Side-chain substitutions in a minibinder against 5-formyltetrahydrofolate cyclo-ligase

The target is 5-formyltetrahydrofolate cyclo-ligase from Nitrososphaeria.

Target sequence: MSGNKDLLRIRFLSFRKNLSSYDVFIKSWFAQENFLNSIFFSKSKAIGVYYPILNEVQTFRIIRKSLLLKKRVCLPRMQDGKITFHSITNLNNLKTGKYNIKEPLLKVNYECENIDTLITPGIVFDRLGYRIGYGKGYYDGFLERFSKSKNNITSIGLGYEFQIILEFIPYEPHDIKLDVLITNKEIVLT

Starting binder sequence: SVLKDLRDELFYKEFKEVLEKGKDSLKSSPKETKEIAKLAEDVANGSNDEEKIERIKDFMKRRNQ

A model of the two together, with the target as the first chain:
């Protein structure tokens, strides 16, 4: 069971790694365009969004546009085996944290309590809204905690078109189904 | 807001740099890539020529396929 997820993870990480910088930039531009033109963006007031690494879909248009429109922008921080989100006012107040990922500074970036929209990275997505990530379950844990708190959050997977597969990802009871998938080609309501 | 983003000087400067650093990996001829990079530089430096912007958008759409 988990071996199938590992094989998919390895294969699709390779596909992503082999994208040219041009493909990353251009496909990321259209993926972000699809989100920015969507009702999910227009209705959002507080967006949790990742800082891209390793050829992930870029998020800088989302971050800059959200800040321009006075939406709250919250970036992830890894601490004590959990993921938490902290507000930022610009991209210059970040530090390199765990896993060589840029993270918010604690003294100037308070934790976000009311995220209504979460932009989630992934390696593979299926059309039911399940995903394969890096295998640590951070986003699944975060979303599970939010569902128990009765907060209404829209979870969005942001990816390249090739990362959505036709097959179904074998899921575990703790895996959380995403509400929306957005790629450079389409928006999928799950 | 899409049009404003496409006229963003920072976006066009980044796009020009991406085109110059990886031109061999594009599915376009080296001639077309060089022409688009020049257009992106012009827009990054303040050009408001709608034809230049449209050509850049068309190039990006072809690469999104």
């Amino acid at each position: 069971m988990s071996g199938n997820k590992d094989l998919l993870r390895i294969r699709f990480l390779s596909f992503r790694k082999n994208l040219s910088s041009y493909d990353v930039f251009i496909k990321s531009w259209f993926a972000q365009e699809n989100f920015l033109n969507s009702i999910f963006f227009s209705k959002s007031k507080a967006i949790g969004v990742y800082y891209p690494i390793l050829n992930e879909v870029q998020t800088f248009r989302i971050i800059r546009k959200s800040l321009l429109l006075k939406k709250r922008v919250c970036l992830p921080r890894m601490q004590d085996g959990k993921i938490t989100f902290h507000s930022i006012t610009n991209l210059n107040n970040l530090k390199t944290g765990k896993y060589n990922i840029k993270e918010p500074l604690l003294k100037v970036n308070y934790e976000c309590e009311n995220i209504d929209t979460l932009i989630t990275p992934g390696i593979v997505f299926d059309r039911l809204g399940y995903r394969i990530g890096y295998g640590k379950g951070y986003y699944d844990g975060f979303l599970e905690r939010f569902s128990k708190s009765k907060n209404n959050i829209t979870s969005i997977g942001l990816g390249y078109e090739f990362q959505i597969i036709l097959e179904f990802i074998p899921y575990e009871p703790h895996d959380i189904k995403l509400d929306v998938l957005i790629t450079n080609k389409e928006i999928v309501l799950t | 807001s899409v049009l404003k983003d496409l006229r963003d000087e920072l976006f066009y400067k980044e796009f020009k740099e991406v085109l110059e650093k990886g031109k061999d990996s594009l599915k376009s001829s080296p001639k077309e890539t060089k022409e688009i990079a020049k257009l992106a530089e012009d827009v990054a430096n303040g050009s408001n020529d709608e034809e230049k912007i449209e050509r850049i958008k068309d190039f990006m759409k072809r690469r999104n396929q």

Every structure and binding outcome described here is a computed prediction, and none has been measured in the laboratory.

1. The first candidate carries F15Y and is expected to be a weaker binder than the reference, meaning the best design so far, here the starting sequence. In the reference, F15 of the binder's second helix lies against target F25 and I26. Tyrosine keeps the ring but adds a hydroxyl, which may be costly to bury among nonpolar side chains. The candidate cannot be placed reliably on the target, so this explanation is an inference from the old contacts. The reference is kept.

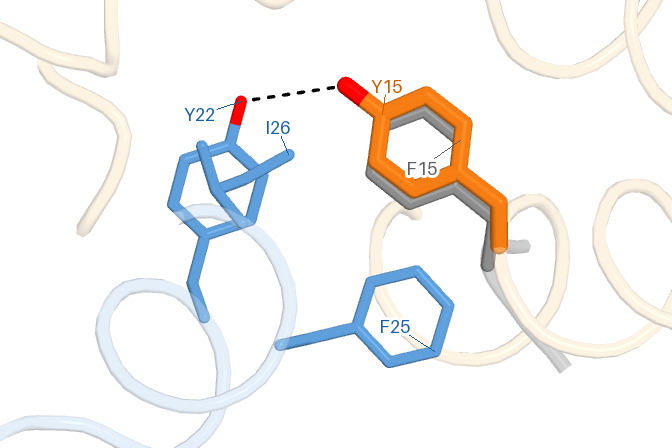
F15Y is shown with target Y22, F25 and I26, with the old side chain in gray, the new one in orange and target residues in blue. Dashes in these pictures mark polar contacts in a single prediction; a bond that most other predictions lack is treated as absent in the text.

2. With V2K/S25T/N64S, computed binding goes down. Binder V2 only grazes target N37, and binder S25 is similarly marginal beside target S20 and Y22. Binder N64, in the fourth helix, does much more: it rests on target F30 and hydrogen-bonds to the target loop at N184 and K185. A shorter serine might not span that site, but no dependable complex emerges and the three substitutions cannot be judged separately. None is retained.

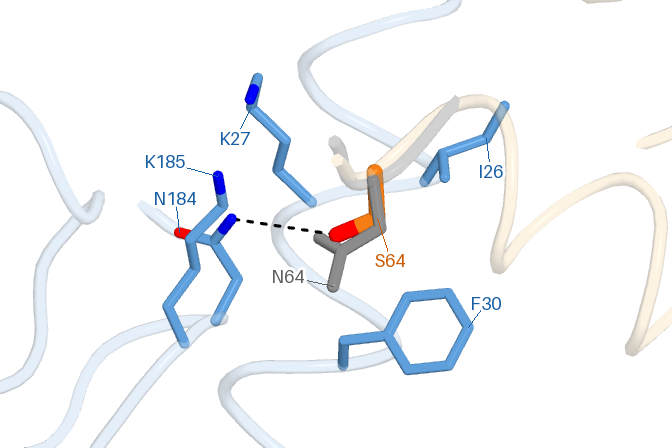
N64S is shown with target I26, K27, F30, N184 and K185.

3. F11V/F59W leaves predicted binding about the same. In the binder's first helix, F11 contacts target F25 and W29, whereas the smaller valine reaches only W29. Binder F59 skims target I26, and the larger tryptophan settles against target Y22. Elsewhere, binder N64 gains a backbone hydrogen bond to target K27, while binder L19 and L26 leave target Y22 and binder F15 leaves target I26. Gains and losses may roughly cancel, and the reference stands.

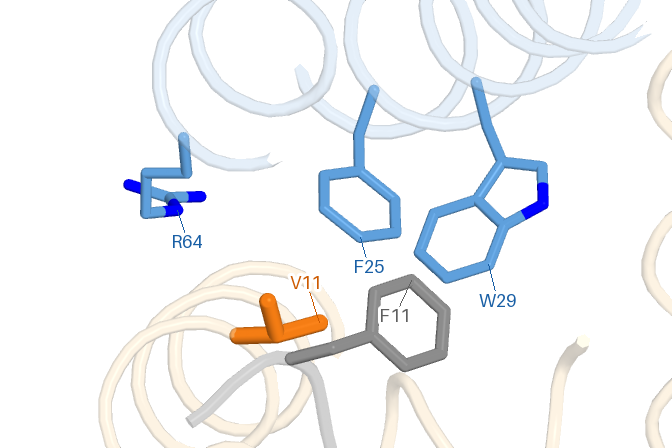
F11V is shown with target F25, W29 and R64.

4. Computed binding is essentially unchanged by S25R. The binder's serine sits at the fringe of the interface, near target S20 and Y22, and the arginine finds no lasting partner. Neighboring binder D24 comes to lie against target Y22, without evident benefit. A long, charged side chain seems to be tolerated at this edge, but it is not adopted.

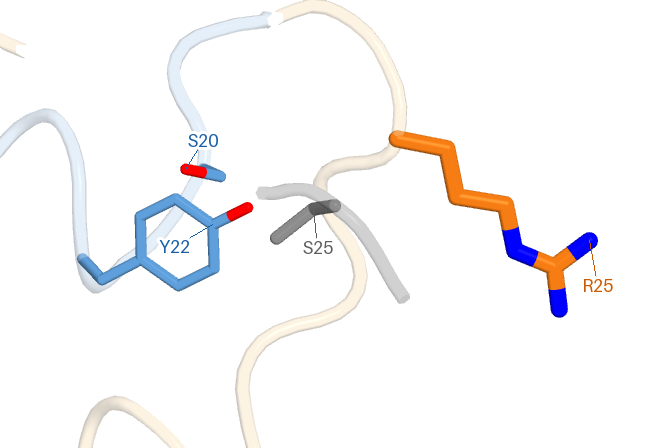
S25R is shown with target S20 and Y22.

5. The D5F candidate is expected to bind about as well as the reference. Binder D5, in the first helix, only brushes target K65, and the phenylalanine makes no persistent contact, although binder F11 now reaches target R61. In this arrangement the aspartate apparently contributes little, and a hydrophobic ring with nothing to cover adds nothing. D5 stays.

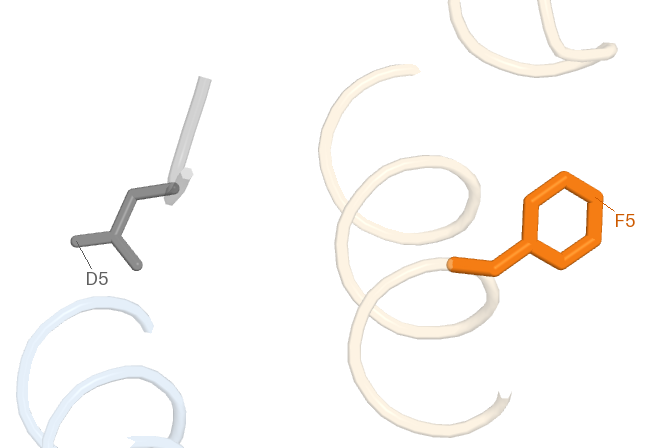
D5F is shown with the old binder laid onto the new pose, with no target residue close enough to be drawn.

6. E14A/P30N makes no appreciable difference to predicted binding. Binder E14, in the second helix, leans on target F25, and alanine preserves the contact, suggesting that it does not depend on the carboxylate. Binder position 30 lies in a loop and engages the target with neither side chain. The backbone hydrogen bond from binder N64 to target K185 disappears at no clear cost. The reference is unchanged.

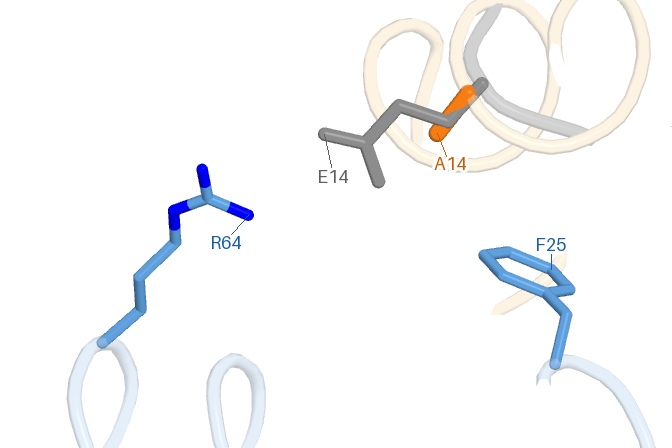
E14A is shown with target F25 and R64.

7. K4R/L19V/N64F is predicted to impair binding. Binder K4 has no regular partner on the target, but binder L19 lies against target Y22 and hydrogen-bonds to it through the backbone. Valine shortens that side chain and is less favorable in a helix. Phenylalanine at binder position 64 could in principle meet target F30, but it lacks the amide that suits target N184. Either change could matter, and the modelled complex is too uncertain to decide between them. The candidate is dropped.

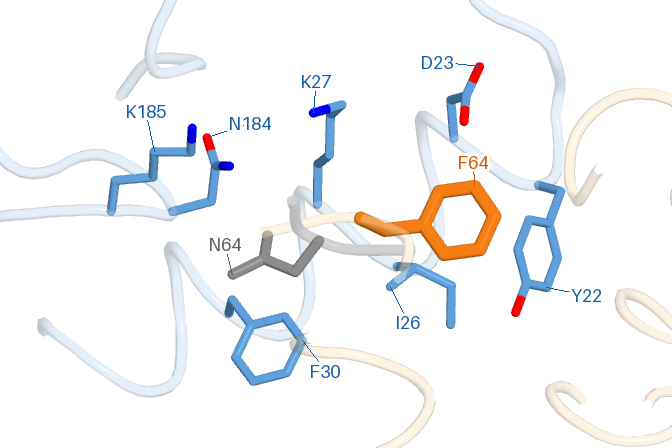
N64F is shown with target Y22, D23, I26, K27, F30, N184 and K185.

8. Computed binding goes down sharply with F15T/F59D/R63E. All three binder positions border target I26: F15 and R63 press against it and F59 touches it lightly, while F15 also covers target F25. The candidate has no trustworthy placement. Surrounding a hydrophobic target residue with a small polar side chain and two acids plausibly removes much of the reason to dock there, though the share of each substitution is unknown. All are discarded.

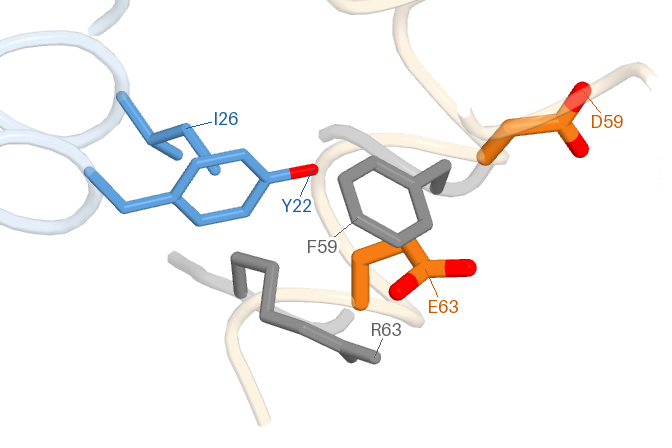
R63E and F59D are shown with target Y22 and I26.

9. The D5K/F15Y/K61D candidate is expected to be a much weaker binder. Again the model finds no reliable way to dock it. The decline exceeds that of F15Y alone, so the charge reversals probably add to the damage. D5K puts a positive charge on the binder near target K65, and K61D replaces a long chain lying across target F30 with a short acid. Which matters more is unresolved, and the starting sequence remains the reference.

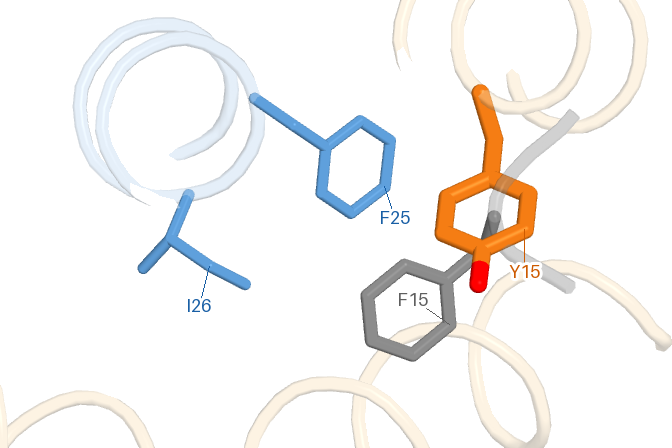
F15Y is shown with target F25 and I26.

10. L10M/K57Y is predicted to improve binding. Binder position 10 only grazes target R64, whether leucine or methionine. In the fourth helix, binder K57 has no stable contact, whereas the tyrosine lies against target F30. This aromatic pairing is the likelier source of the gain, although it is not tested alone. Binder V2 also gains contact with target W29, and binder I36 with target Y22, while binder F15 loses target I26. The backbone of binder N64 hydrogen-bonds to target K27 in place of K185. The candidate becomes the reference.

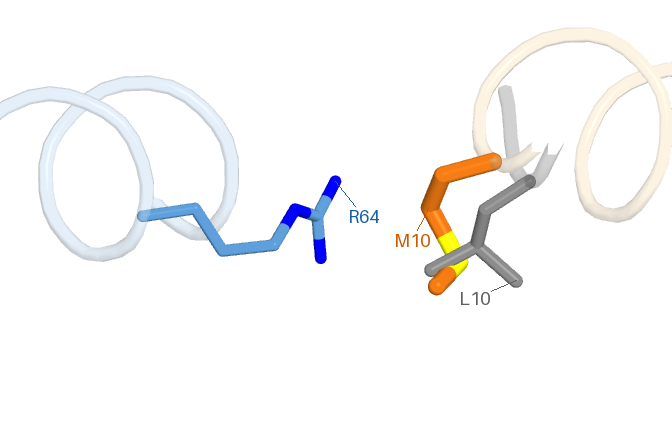
L10M is shown with target R64.

11. With K13P/F15L/S29A, computed binding goes up substantially. Binder L15 contacts target F25, as the phenylalanine did. Binder P13 just reaches target R64, which the lysine did not engage, and binder loop position 29 stays clear of the target. These direct contacts do not explain so large a gain, but their surroundings change. Binder L6 now meets target F25, binder E9 meets target R61 and binder Y12 meets target R64. Meanwhile binder F11 withdraws from target F25 and W29, and binder V2 from target E33. Proline restricts the backbone near the start of the second helix and may help reseat the first, although this candidate cannot isolate that effect. All three substitutions enter the reference.

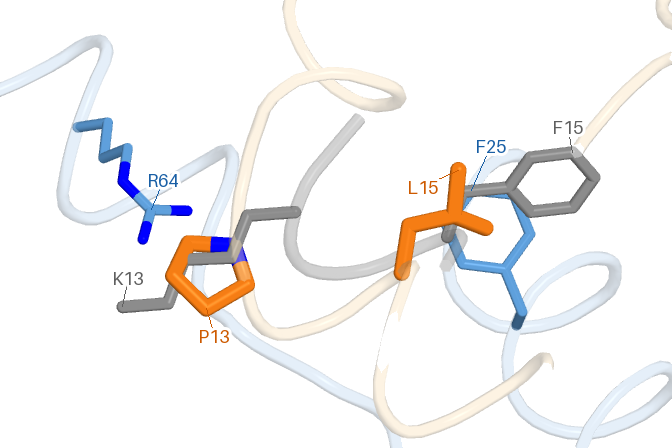
F15L and K13P are shown with target F25 and R64, with the old binder laid onto the new pose.

12. D5Q is predicted to impair binding severely. In the present reference, binder D5 forms salt bridges with target R61 and K65, despite lying close to the like-charged target E33. Neutral glutamine gives these up and only skims target E33 and N37. Binder E9 picks up a salt bridge to target R61, but binder L6 loses target F25 and binder V18 loses target Y22. The contrast with the harmless D5F suggests that the aspartate matters only once the first helix is positioned to pair its charge. D5 is kept.

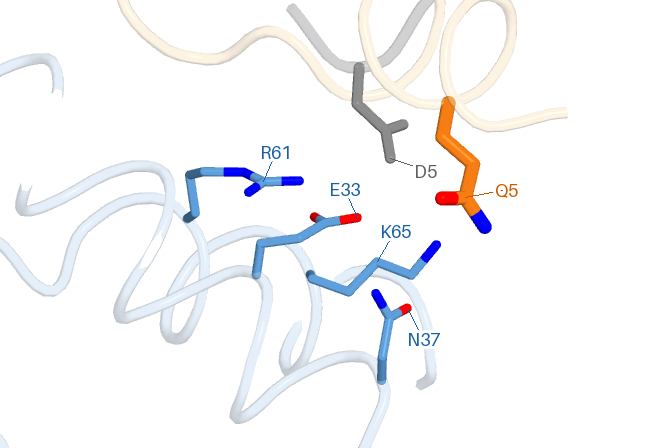
D5Q is shown with target E33, N37, R61 and K65.

13. E9F/Y12H/E14Q yields a candidate expected to be a far weaker binder. In the reference, binder E9 lies along target R61, binder Y12 rests on target R64, and binder E14 contacts target F60 while forming a salt bridge with target R64. The substituted binder shifts on the target: its F9 moves to target Y22 and F25, its H12 hydrogen-bonds to target S21 and lies against Y22, and its Q14 scarcely reaches target Y22. Binder D5 loses its salt bridges, and binder E32 gains contacts with target S20 and Y22 but approaches the acidic target D23. Removing two acids probably loosens the hold on the target's basic patch, and the new contacts do not appear to compensate. The reference is retained.

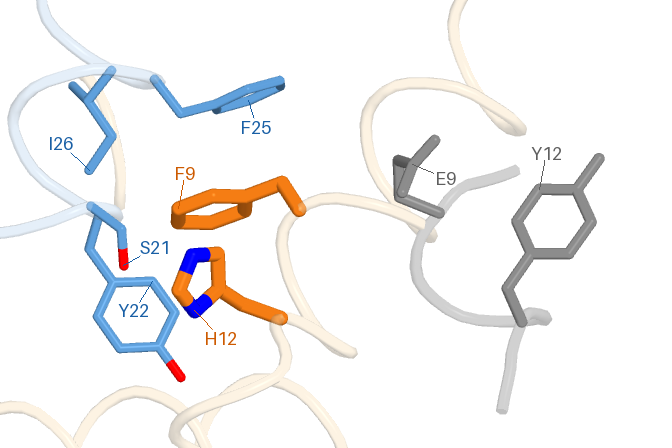
E9F and Y12H are shown with target S21, Y22, F25 and I26, with the old binder laid onto the new pose.

14. Under L19I/R63D, computed binding goes down. Binder L19 by now makes only a glancing contact with target Y22, and isoleucine makes no lasting one. Binder R63 lies on target I26 and forms a salt bridge with target D23. Aspartate still touches I26 but sets a negative charge beside D23, so attraction turning into repulsion is a likely cause. Binder V18 also loses target Y22 and F25, and binder V2 loses target W29, so a role for L19I cannot be excluded. Neither substitution is carried forward.

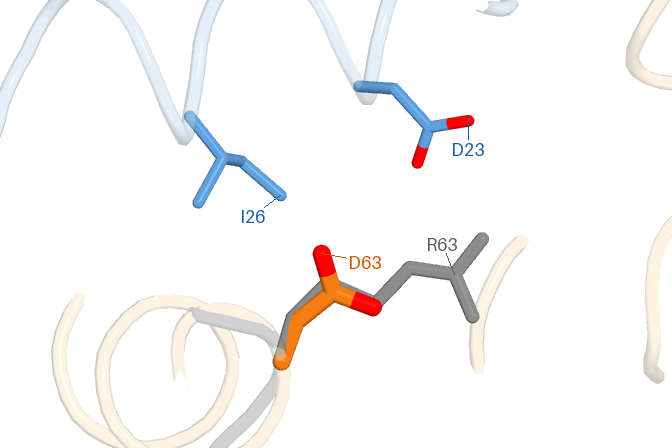
R63D is shown with target D23 and I26.

15. L6T/S25N/Q65H is predicted to impair binding greatly. Binder L6 fits against target F25 and W29, while the shorter, more polar threonine hardly reaches W29. Binder position 25 loses its faint contact with target Y22, and at the binder's C terminus a backbone hydrogen bond to target K185 dwindles to a slight touch. Binder V2 also leaves target W29, and binder D5 loses its salt bridge to target R61. The pattern suggests that the first helix loosens without its leucine, though the other substitutions may contribute. The reference stands.

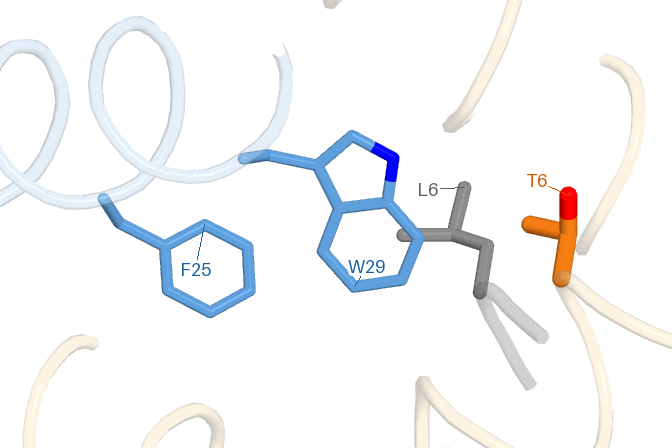
L6T is shown with target F25 and W29.

16. Computed binding goes down steeply for Y12L/Y57H/N64D. Leucine at binder position 12 loses the tyrosine's contact with target R64. Binder Y57 covers target W29 and F30, which the smaller histidine only brushes. Binder D64 looks favorable locally, keeping contact with target F30 and N184 and adding salt bridges to target K27 and K185. Elsewhere, binder L6 and E9 leave target F25 and R61, respectively, and binder V18 loses a backbone hydrogen bond to target S21. The loss of the tyrosines may outweigh the new charge pairs, but the effect of N64D alone remains unknown. The candidate is set aside.

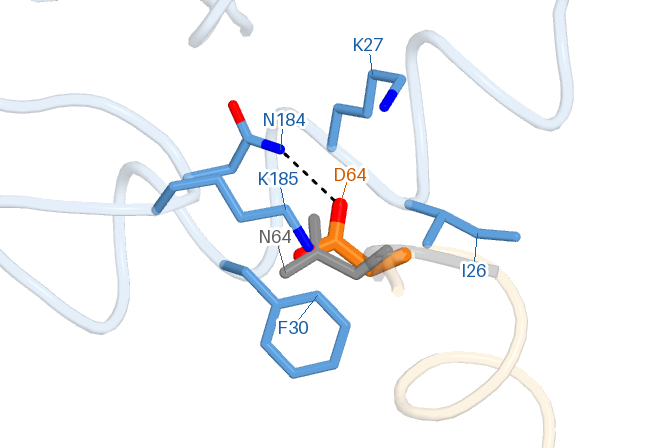
N64D is shown with target I26, K27, F30, N184 and K185.

17. L15F, which restores the original residue, is predicted to improve binding. Both binder side chains contact target F25, but an aromatic ring may fit it better. Binder E9 also gains a salt bridge to target R64, and binder D5 no longer sits close to target E33. Since reversing F15L helps, the large gain in candidate 11 probably comes from K13P, S29A or both. This candidate becomes the reference.

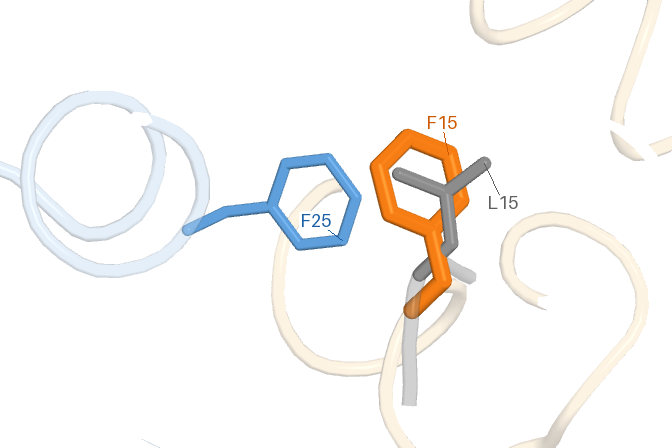
L15F is shown with target F25.

The best design overall is candidate 17, which differs from the start by L10M/K13P/S29A/K57Y. It is expected to be a much stronger binder than the starting design, and its interface is modelled with confidence.

Final binder sequence: SVLKDLRDEMFYPEFKEVLEKGKDSLKSAPKETKEIAKLAEDVANGSNDEEKIERIYDFMKRRNQ

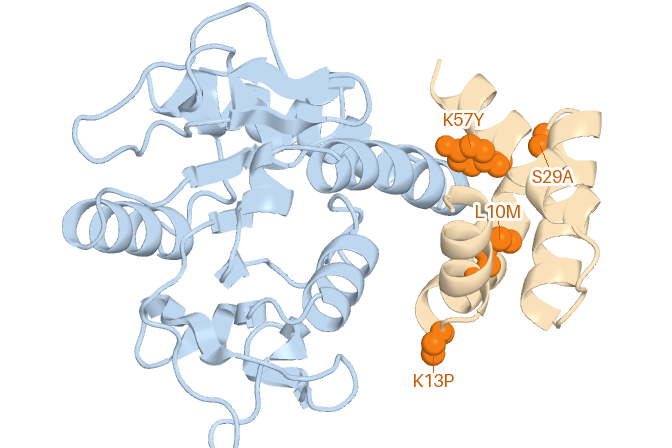
The whole final complex is shown with the target in pale blue, the binder in pale orange and the side chains that differ from the start as orange spheres.

The predictions favor a binder that covers the target's nonpolar surface at Y22, F25, I26, W29 and F30 with hydrophobic side chains. Binder V2 and L6 meet target W29, binder L6, F15 and V18 meet target F25, and binder V18, L26 and A37 meet target Y22. From the fourth helix, binder F59 covers target I26, binder Y57 covers target W29 and F30, and binder M60 spans all of these residues except Y22. Position 15 fares best as phenylalanine, and position 57 appears to suit a large aromatic ring.

Around this core, the predictions favor complementary charge. Binder acids D5, E9 and E14 face the target's basic R61, R64 and K65, with binder Y12 resting on target R64, while binder R63 pairs with target D23. Binder N64 supplies hydrogen bonds to the target loop at N184 and K185. Binder P13 and A29 are worth keeping together, although they make little or no direct contact.

The clearest changes to avoid are a tyrosine at binder position 15 and loss of the charge at position 5 once it is paired. On the less direct evidence of combined substitutions, the predictions also disfavor acids at binder positions 59, 61 and 63, removal of the acids at 9 and 14 from the final arrangement, and smaller side chains at 6, 12 and 57.